# Tuning a minibinder against an Actinocatenispora rupis protein

One leucine on a helix of the target sits cupped by side chains from both helices of a 65-residue minibinder. It belongs to a putative restriction endonuclease domain-containing protein from Actinocatenispora rupis. Every structure and binding outcome here is a computed prediction, and none comes from an experiment.

Target sequence: MGGDSGDGEVSLVGALPSHVPPFDGFTVEMAEHLLPEHARFELHGGRIVVMSPARVWHTEAQRRIANLLIRQGRIGRIEVGLAIAPGETRVLDVAAFVDEPDEDSAYFQPGEIELAVEVVSPSSRDDDYIDKPALYARLGIAEFWRADRDGSGTVHVAQFRLDPDRRVYVPAGVVPLDELDG

Starting binder: MRKLNKAEQELKDRILDAFEDIIVLDNPGVSYEIPVPPGVDIDLVAEYLKEGFKEIEEKVKRRKQ

Folding the sequences together gives this model.
């Protein structure tokens, strides 16, 4: 994917357009070229954000959530790339698709996603509680779940639905993953 | 292969430092931001990174022994 800078970037102040547009950050292709195969990354405002591998408890929660979505008749998948704009991507821990995804794709548009799920890790807390919900709501994703493990090891799933007029998430309940996975 | 300029060297070092921490030290639950400096040849930096990642692999092998 290229940025929408096919500009030619024109100078912001009165100069002739440059032959090579100013690039405002990394693309997915650039990141994939620089980083090891299987590196986990997102693009935030054109910056590469590299993430440590998820621990087993985290990936087990992802597996359980994807599987329960499938049992509910939804199209649940793990590690789903979200292509928001040039230089702006996220990787959803789990997603439910509106329709069957192209199995050869790694990145999808927000409109293809009906549920975004984040499993909180120690380093992602502010992102999962504040930045990502706000972003996903602005993108119009109808549901958001946040799975968070408490001090006793119990994973709780906070569920949210989009208020489409306000473009914010409204709480819809909190349930232990063990109960949800029933 | 030409020498990396200052910005290219900085990009390479940031990437290798992040992966040293993530893989060699196995530091859980962290993330690293890597901004793009202007004036970098991505292909050239990627070529230099191959040797750096190979060195990281060697460190991982020693740590597991």
């Amino acid at each position: 994917m290229g940025g929408d800078s096919g500009d030619g970037e024109v100078s912001l102040v009165g100069a002739l357009p440059s032959h090579v547009p100013p690039f405002d950050g990394f693309t997915v292709e650039m990141a994939e070229h620089l980083l090891p195969e299987h590196a986990r990354f997102e693009l935030h405002g054109g910056r590469i954000v590299v993430m440590s591998p998820a621990r087993v408890w985290h990936t087990e929660a992802q597996r359980r959530i994807a599987n329960l979505l499938i049992r509910q008749g939804r199209i649940g998948r793990i590690e789903v790339g979200l292509a928001i704009a040039p230089g702006e991507t996220r990787v959803l821990d789990v997603a439910a698709f509106v329709d069957e995804p192209d199995e050869d794709s790694a990145y999808f548009q927000p409109g293809e996603i009906e549920l975004a799920v984040e499993v909180v890790s120690p380093s992602s807390r502010d992102d999962d509680y504040i930045d990502k919900p706000a972003l996903y709501a602005r993108l119009g994703i109808a549901e958001f779940w946040r799975a968070d493990r408490d001090g006793s090891g119990t994973v709780h799933v906070a569920q949210f639905r989009l208020d489409p007029d306000r473009r914010v998430y409204v709480p819809a309940g909190v349930v232990p993953l063990d109960e949800l996975d029933g | 292969m030409r020498k990396l300029n200052k910005a290219e060297q900085e990009l390479k070092d940031r990437i290798l430092d992040a992966f040293e921490d993530i893989i060699v030290l196995d530091n859980p639950g962290v993330s690293y931001e890597i901004p793009v400096p202007p004036g970098v040849d991505i292909d050239l930096v990627a070529e230099y990174l191959k040797e750096g990642f190979k060195e990281i692999e060697e460190k991982v092998k020693r740590r597991k022994q």

That leucine is target L34, part of a hydrophobic patch with F26, M30, L35 and P36. The binder also lays a strand along target I48 to M51, and the loop before that strand reaches target S52 and R55. Each step mutates the working design, meaning the best binder so far, and is judged against it.

## Step 1: I15W and I22T

Q: In the binder's first helix, I15 rests on target L34 and L35, and I22 on target S52. Is the I15W, I22T variant likely to gain or lose affinity?

A: Likely to lose a great deal, so the starting binder stays. No reliable bound structure emerges. Tryptophan may be too bulky for this spot, but its effect can't be separated from the threonine's.

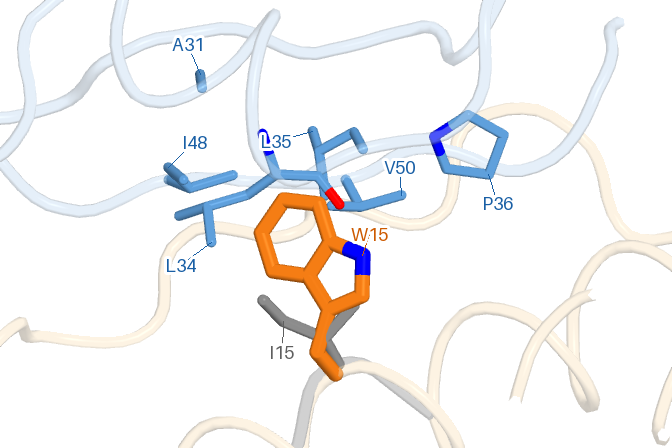
I15W overlaid on the earlier pose near target L34, L35 and P36, with the old side chain gray, the new one orange and target residues blue. The close-ups each come from a single predicted structure, whose polar contacts are dashed; the text follows the consensus of the predictions, so the two can differ.

## Step 2: I15N and V30L

Q: Binder I15 touches target L34 and L35, while V30 hydrogen-bonds to target S52 through its backbone. Are I15N and V30L a gain-of-affinity pair?

A: No, predicted affinity falls sharply, and both are dropped. The binder can't be placed with confidence. Polar asparagine plausibly suffers against leucines, whose side chains offer it no hydrogen bonds, though V30L may contribute.

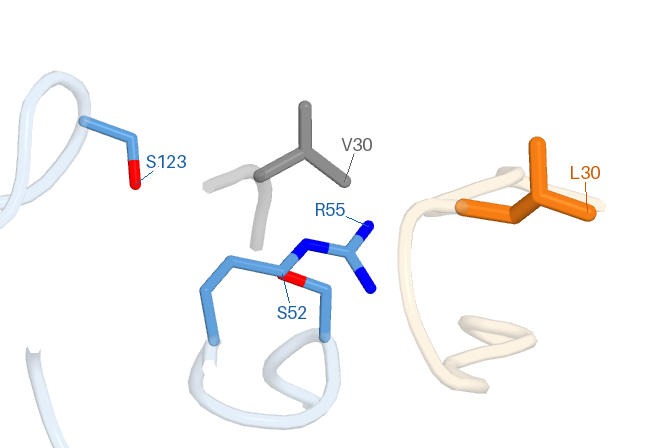
V30L overlaid on the earlier pose, with target S52, R55 and S123.

## Step 3: I22S, I34T and F53I

Q: Binder I22 touches target S52, I34 pairs with and leans on target I48, and F53 covers target L35 and P36. I22S, I34T and F53I: keep or toss?

A: Toss; predicted binding worsens. The binder shifts, and T34 meets target G25 instead of pairing with I48. I53 keeps only P36, while S22 touches V50 and hydrogen-bonds with S52. Binder I15 and F19 also lose target L35. Some new contacts form, but shrinking these hydrophobic side chains probably costs more than they return.

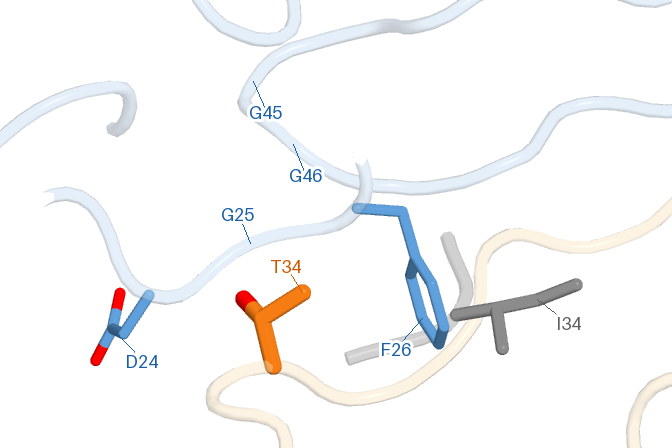
I34T with the old binder overlaid on the new pose, near target D24, G25 and F26.

## Step 4: P38K and V60A

Q: Neither P38, in a binder loop, nor V60, in the second helix, has a lasting contact with the target. Are P38K and V60A a good idea or a bad one?

A: A good idea: predicted affinity rises, and this becomes the working design. Neither new residue touches the target steadily, and binder P35 loses target R47, so the contacts don't explain the gain.

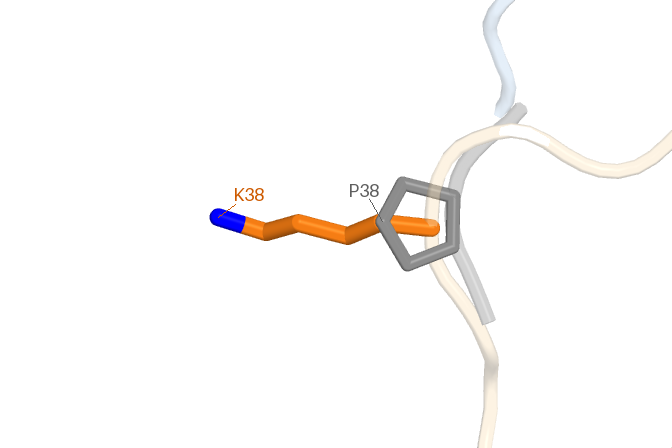
P38K, with no target residue near enough to draw.

## Step 5: V45I and L49V

Q: V45 and L49, in the binder's second helix, both press on target L34. Would V45I with L49V bind any differently from the working design?

A: Yes, far more weakly in the prediction, so neither is kept. I45 still meets L34, but V49 only grazes it, and binder G29 loses its hydrogen bond to target S52. The likeliest explanation is that valine is too short to cover the leucine.

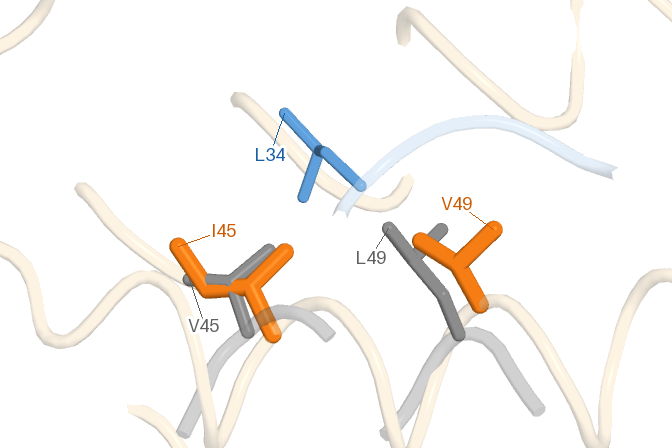
V45I and L49V beside target L34.

## Step 6: D26I and G39Y

Q: Binder D26 forms a salt bridge and a backbone hydrogen bond with target R55, while G39 has no regular partner. How would a binder carrying D26I and G39Y fare?

A: Likely far worse than the working design, which stays. No trustworthy pose is found. Isoleucine can't form the salt bridge, and tyrosine may strain a loop shaped around glycine, so either could be responsible.

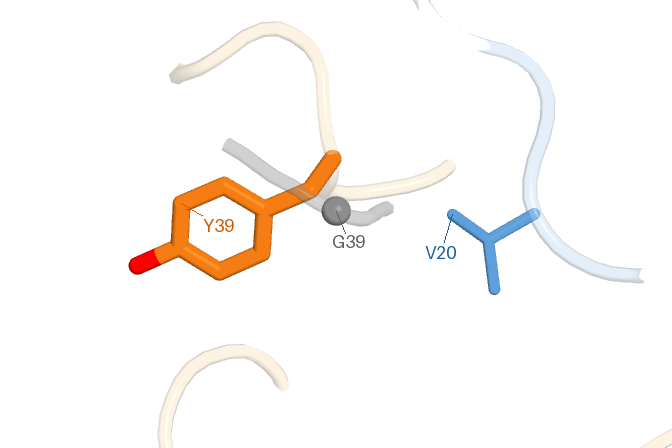
G39Y overlaid on the earlier pose, near target V20.

## Step 7: P37E and L49P

Q: In the working design, P37 lies against target F23 and F26, and L49 against target L34. Are P37E and L49P likely to gain or lose affinity?

A: Likely to lose heavily, and they are discarded. The bound arrangement is uncertain, but both have plausible costs. Proline tends to break a helix, and glutamate puts a charge beside aromatic rings.

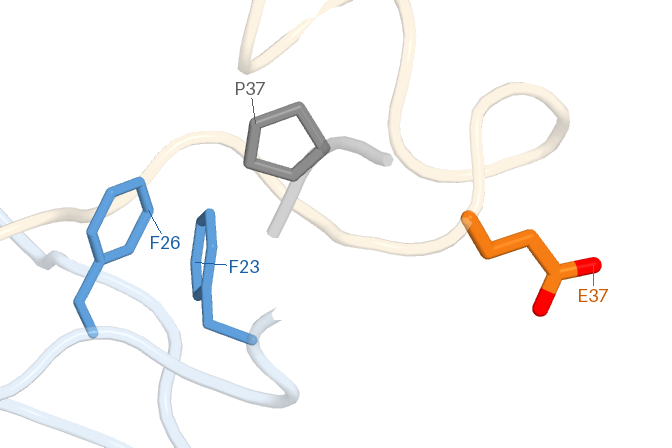
P37E overlaid on the earlier pose, with target F23 and F26.

## Step 8: P28D and L49E

Q: Binder P28 sits against target R55, and L49 against target L34. Do P28D and L49E bring a gain in affinity?

A: No, computed affinity drops steeply, and the working design stands. There is no dependable pose to inspect. Burying glutamate against a leucine should be costly, and losing the proline may loosen the loop.

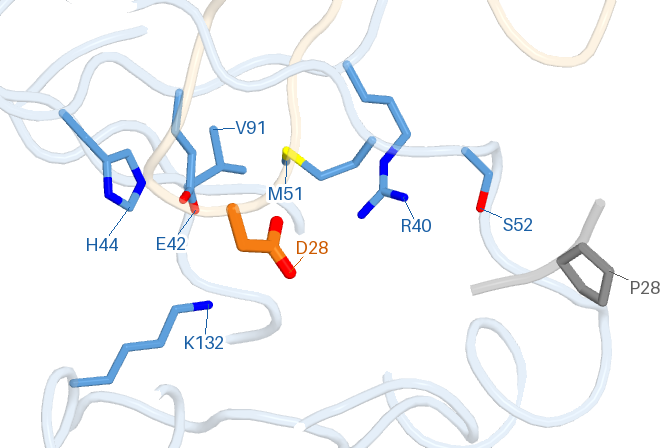
P28D overlaid on the earlier pose, with target residues including R40, M51 and S52.

## Step 9: G29D, V36L and R62E

Q: Binder G29 makes backbone hydrogen bonds with target S52 and S123. V36 touches target F23, G25, F26, G46 and R47, and R62 has no steady contact. Keep or toss G29D, V36L and R62E?

A: Keep; predicted binding improves, and all three join the working design. D29 retains the S52 bond and touches target P122, L36 lies on target G25, F26 and M30, and E62 stays free. Binder N27 gains a bond to S52 and Y32 settles onto target V50, while I34 loses its packing against I48. Leucine's longer reach toward M30 may help, but the credit belongs to the set.

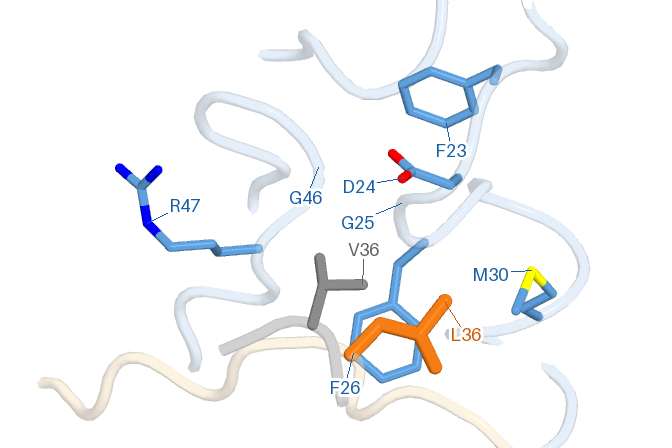
V36L among target residues including G25, F26 and M30.

## Step 10: F19L, Y32M and V45I

Q: Binder F19 spans target L35, P36, A39 and V50, Y32 pairs with and rests on V50, and V45 touches target L34. F19L, Y32M and V45I: good idea or bad?

A: Neither, really. Modelled binding holds steady, and the working design stays. L19 touches only P36, M32 keeps the backbone pairing, and I45 still meets L34. A regained salt bridge from binder D26 to target R55 may offset the lost packing. Tolerance of V45I here points toward L49V as the trouble in step 5.

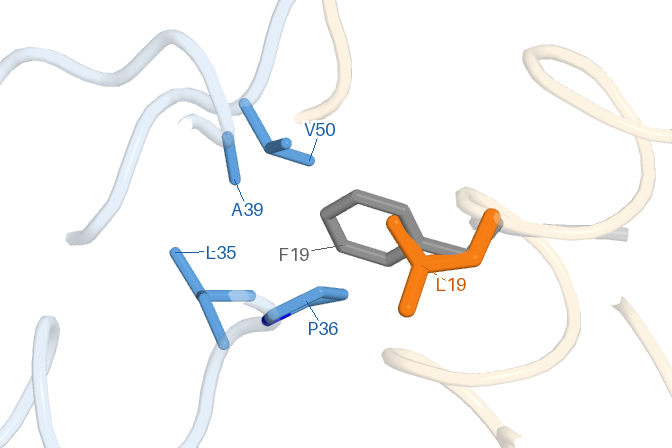
F19L with target L35, P36, A39 and V50.

## Step 11: V30L and I42M

Q: Binder V30 holds target S52 through backbone hydrogen bonds, and I42 sits on target M30 and L34. Would V30L with I42M change binding?

A: Yes, it is predicted to weaken, so the pair is dropped. L30 keeps those bonds, and M42 adds target F26. Binder Y32 loses its packing on target V50, while I22 gains it and D26 bridges to target R55. These contacts don't explain the loss. V30L also appears in step 2, but is never tested alone.

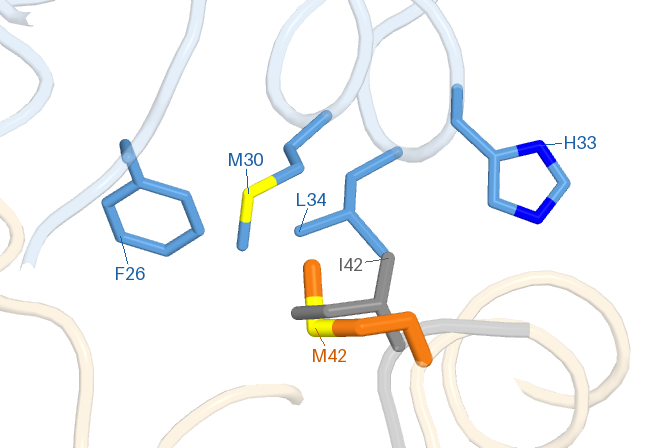
I42M with target F26, M30, H33 and L34.

## Step 12: Y32L, I34L and I42F

Q: Binder Y32 and I34 pair with the backbone of target V50 and I48, and I42 touches target M30 and L34. How would Y32L, I34L and I42F fare together?

A: Likely on par with the working design, which is retained. Both leucines keep the pairing and nestle against their partners, and F42 adds target F26. Elsewhere, binder L11 loses F26, and I15 trades target L34 for L35. Since the pairing uses backbone atoms, it can probably accommodate different hydrophobic side chains.

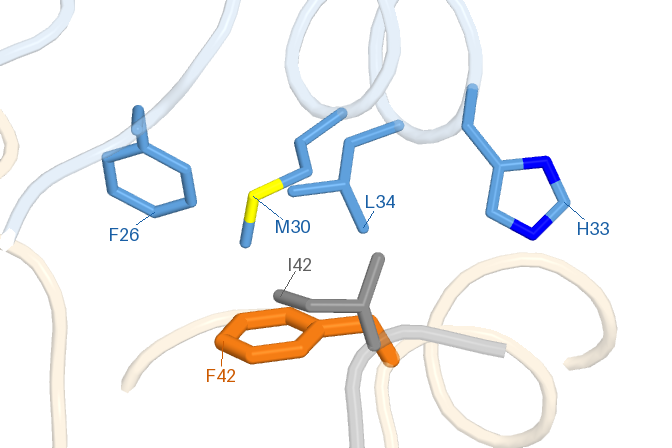
I42F with target F26, M30, H33 and L34.

## Step 13: Y32F and L36Y

Q: Binder Y32 lies along target V50, and L36 on target G25, F26 and M30. Is the Y32F, L36Y variant likely to gain or lose affinity?

A: Likely neither, and it isn't adopted. F32 keeps the pairing and packing at V50, suggesting that tyrosine's hydroxyl is dispensable. Y36 keeps G25 and F26 and swaps M30 for target D24, perhaps an even trade.

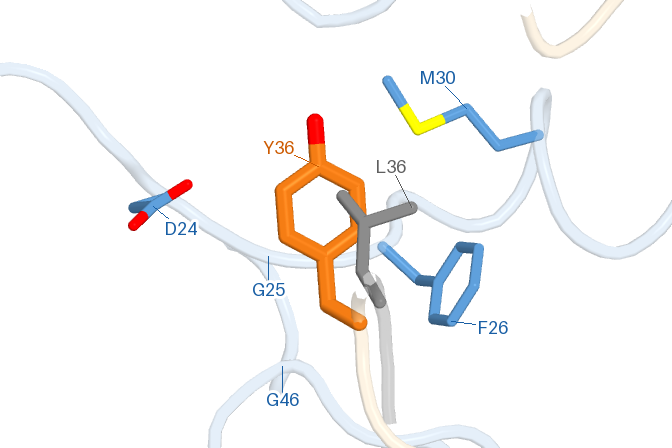
L36Y near target D24, G25, F26 and M30.

## Step 14: F19R, E33D and D43A

Q: Binder F19 covers target L35, P36, A39 and V50. E33 touches target V49 and forms a salt bridge with R47, and D43 hydrogen-bonds to target H33. Are F19R, E33D and D43A a gain-of-affinity set?

A: No, expected affinity falls a long way, and none is kept. No clear pose survives. Arginine's charge probably suits this hydrophobic patch poorly, though the shorter D33 and the loss of D43's carboxylate may also matter.

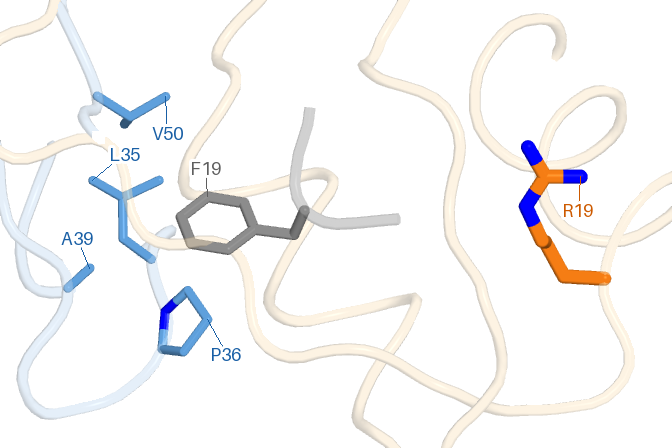
F19R overlaid on the earlier pose, with target L35, P36, A39 and V50.

## Step 15: F19M and E62R

Q: Binder F19 fills that same patch around target P36, while E62 has no steady contact. F19M and E62R: keep or toss?

A: Either, as predicted binding is about the same, so the working design carries on. M19 touches only P36, and R62 stays free. Binder I22 picks up target V50 and M51, and D26 bridges to target R55, which may compensate. Restoring R62 with no evident cost hints that it mattered little in step 9.

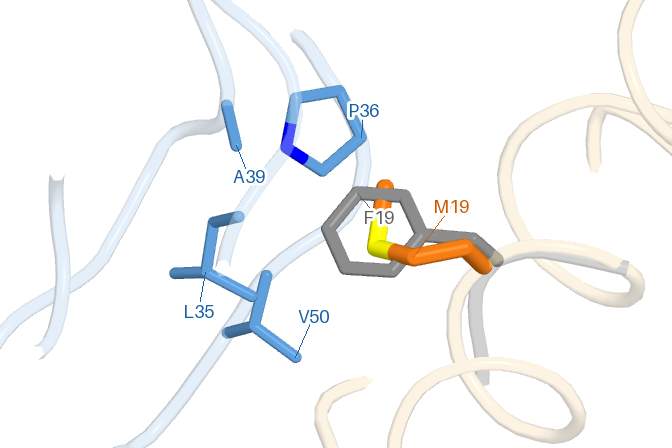
F19M with target L35, P36, A39 and V50.

## Step 16: F19E and I34F

Q: Binder F19 contacts target L35, P36, A39 and V50, and I34 pairs with target I48. Good idea or bad: F19E with I34F?

A: Bad idea; predicted binding drops sharply, and both are discarded. The binder's position is unresolved. As in step 14, a charge at position 19 is a reasonable suspect, but phenylalanine could also crowd the paired strands.

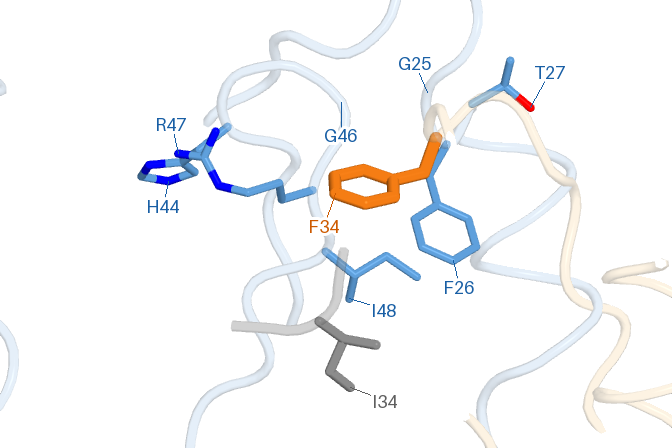
I34F overlaid on the earlier pose, with target residues including F26, R47 and I48.

## Step 17: Y32F and E33V

Q: Binder Y32 pairs with target V50, and E33 touches target V49 and R47, forming a salt bridge with the latter. Would Y32F with E33V bind any differently?

A: No, essentially no differently in the prediction, and the working design is unchanged. F32 keeps its hold on V50, while V33 simply rests against R47. The salt bridge seems optional, although a new one from binder D26 to target R55 may mask its loss.

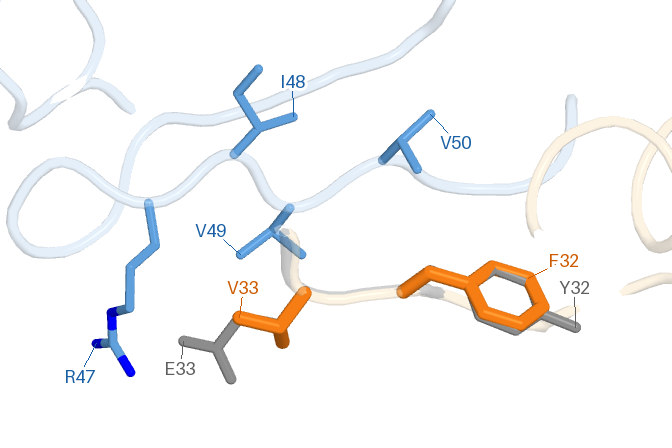
Y32F and E33V along target R47, I48, V49 and V50.

## The resulting design

The best design is the one from step 9, carrying G29D, V36L, P38K, V60A and R62E. It is predicted to bind far better than the start, with a confidently modelled interface. In this complex, binder K38 forms a salt bridge with target D24, which isn't seen when the mutation first appears.

Final binder: MRKLNKAEQELKDRILDAFEDIIVLDNPDVSYEIPLPKGVDIDLVAEYLKEGFKEIEEKAKERKQ

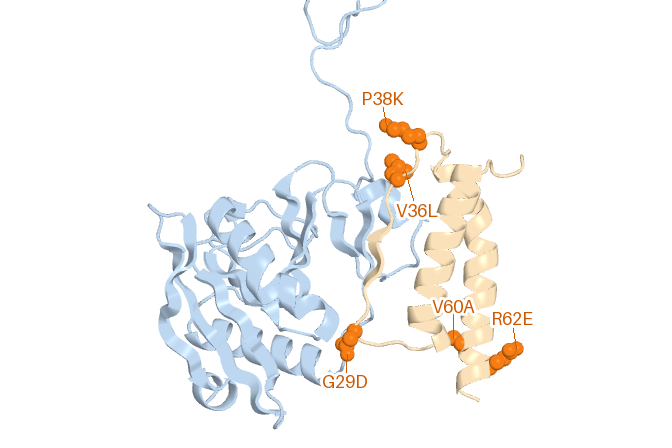
The final complex, with the target pale blue, the binder pale orange and side chains that differ from the start as orange spheres.

## What this target wants

Every step combines mutations, so preferences at single positions are inferences. Above all, the predictions favor hydrophobic cover for target L34, L35 and P36, supplied by binder I15, F19, I42, V45, L49 and F53. Position 49 looks best left as leucine and 15 as isoleucine. Position 19 accepts leucine or methionine, while variants with either charge there fare far worse.

They also favor unbroken backbone pairing from binder positions 30, 32 and 34 to target S52, V50 and I48. Valine is the safer choice at 30. Position 32 accepts several sizeable hydrophobic side chains, 33 can do without its charge, and 34 suits isoleucine or leucine. Just beyond the strand, leucine or tyrosine at 36 covers target G25 and F26.

The predictions argue against polar, charged or oversized residues facing the target's leucines, proline within the second helix, and shortening the side chain that reaches target L34 from position 49.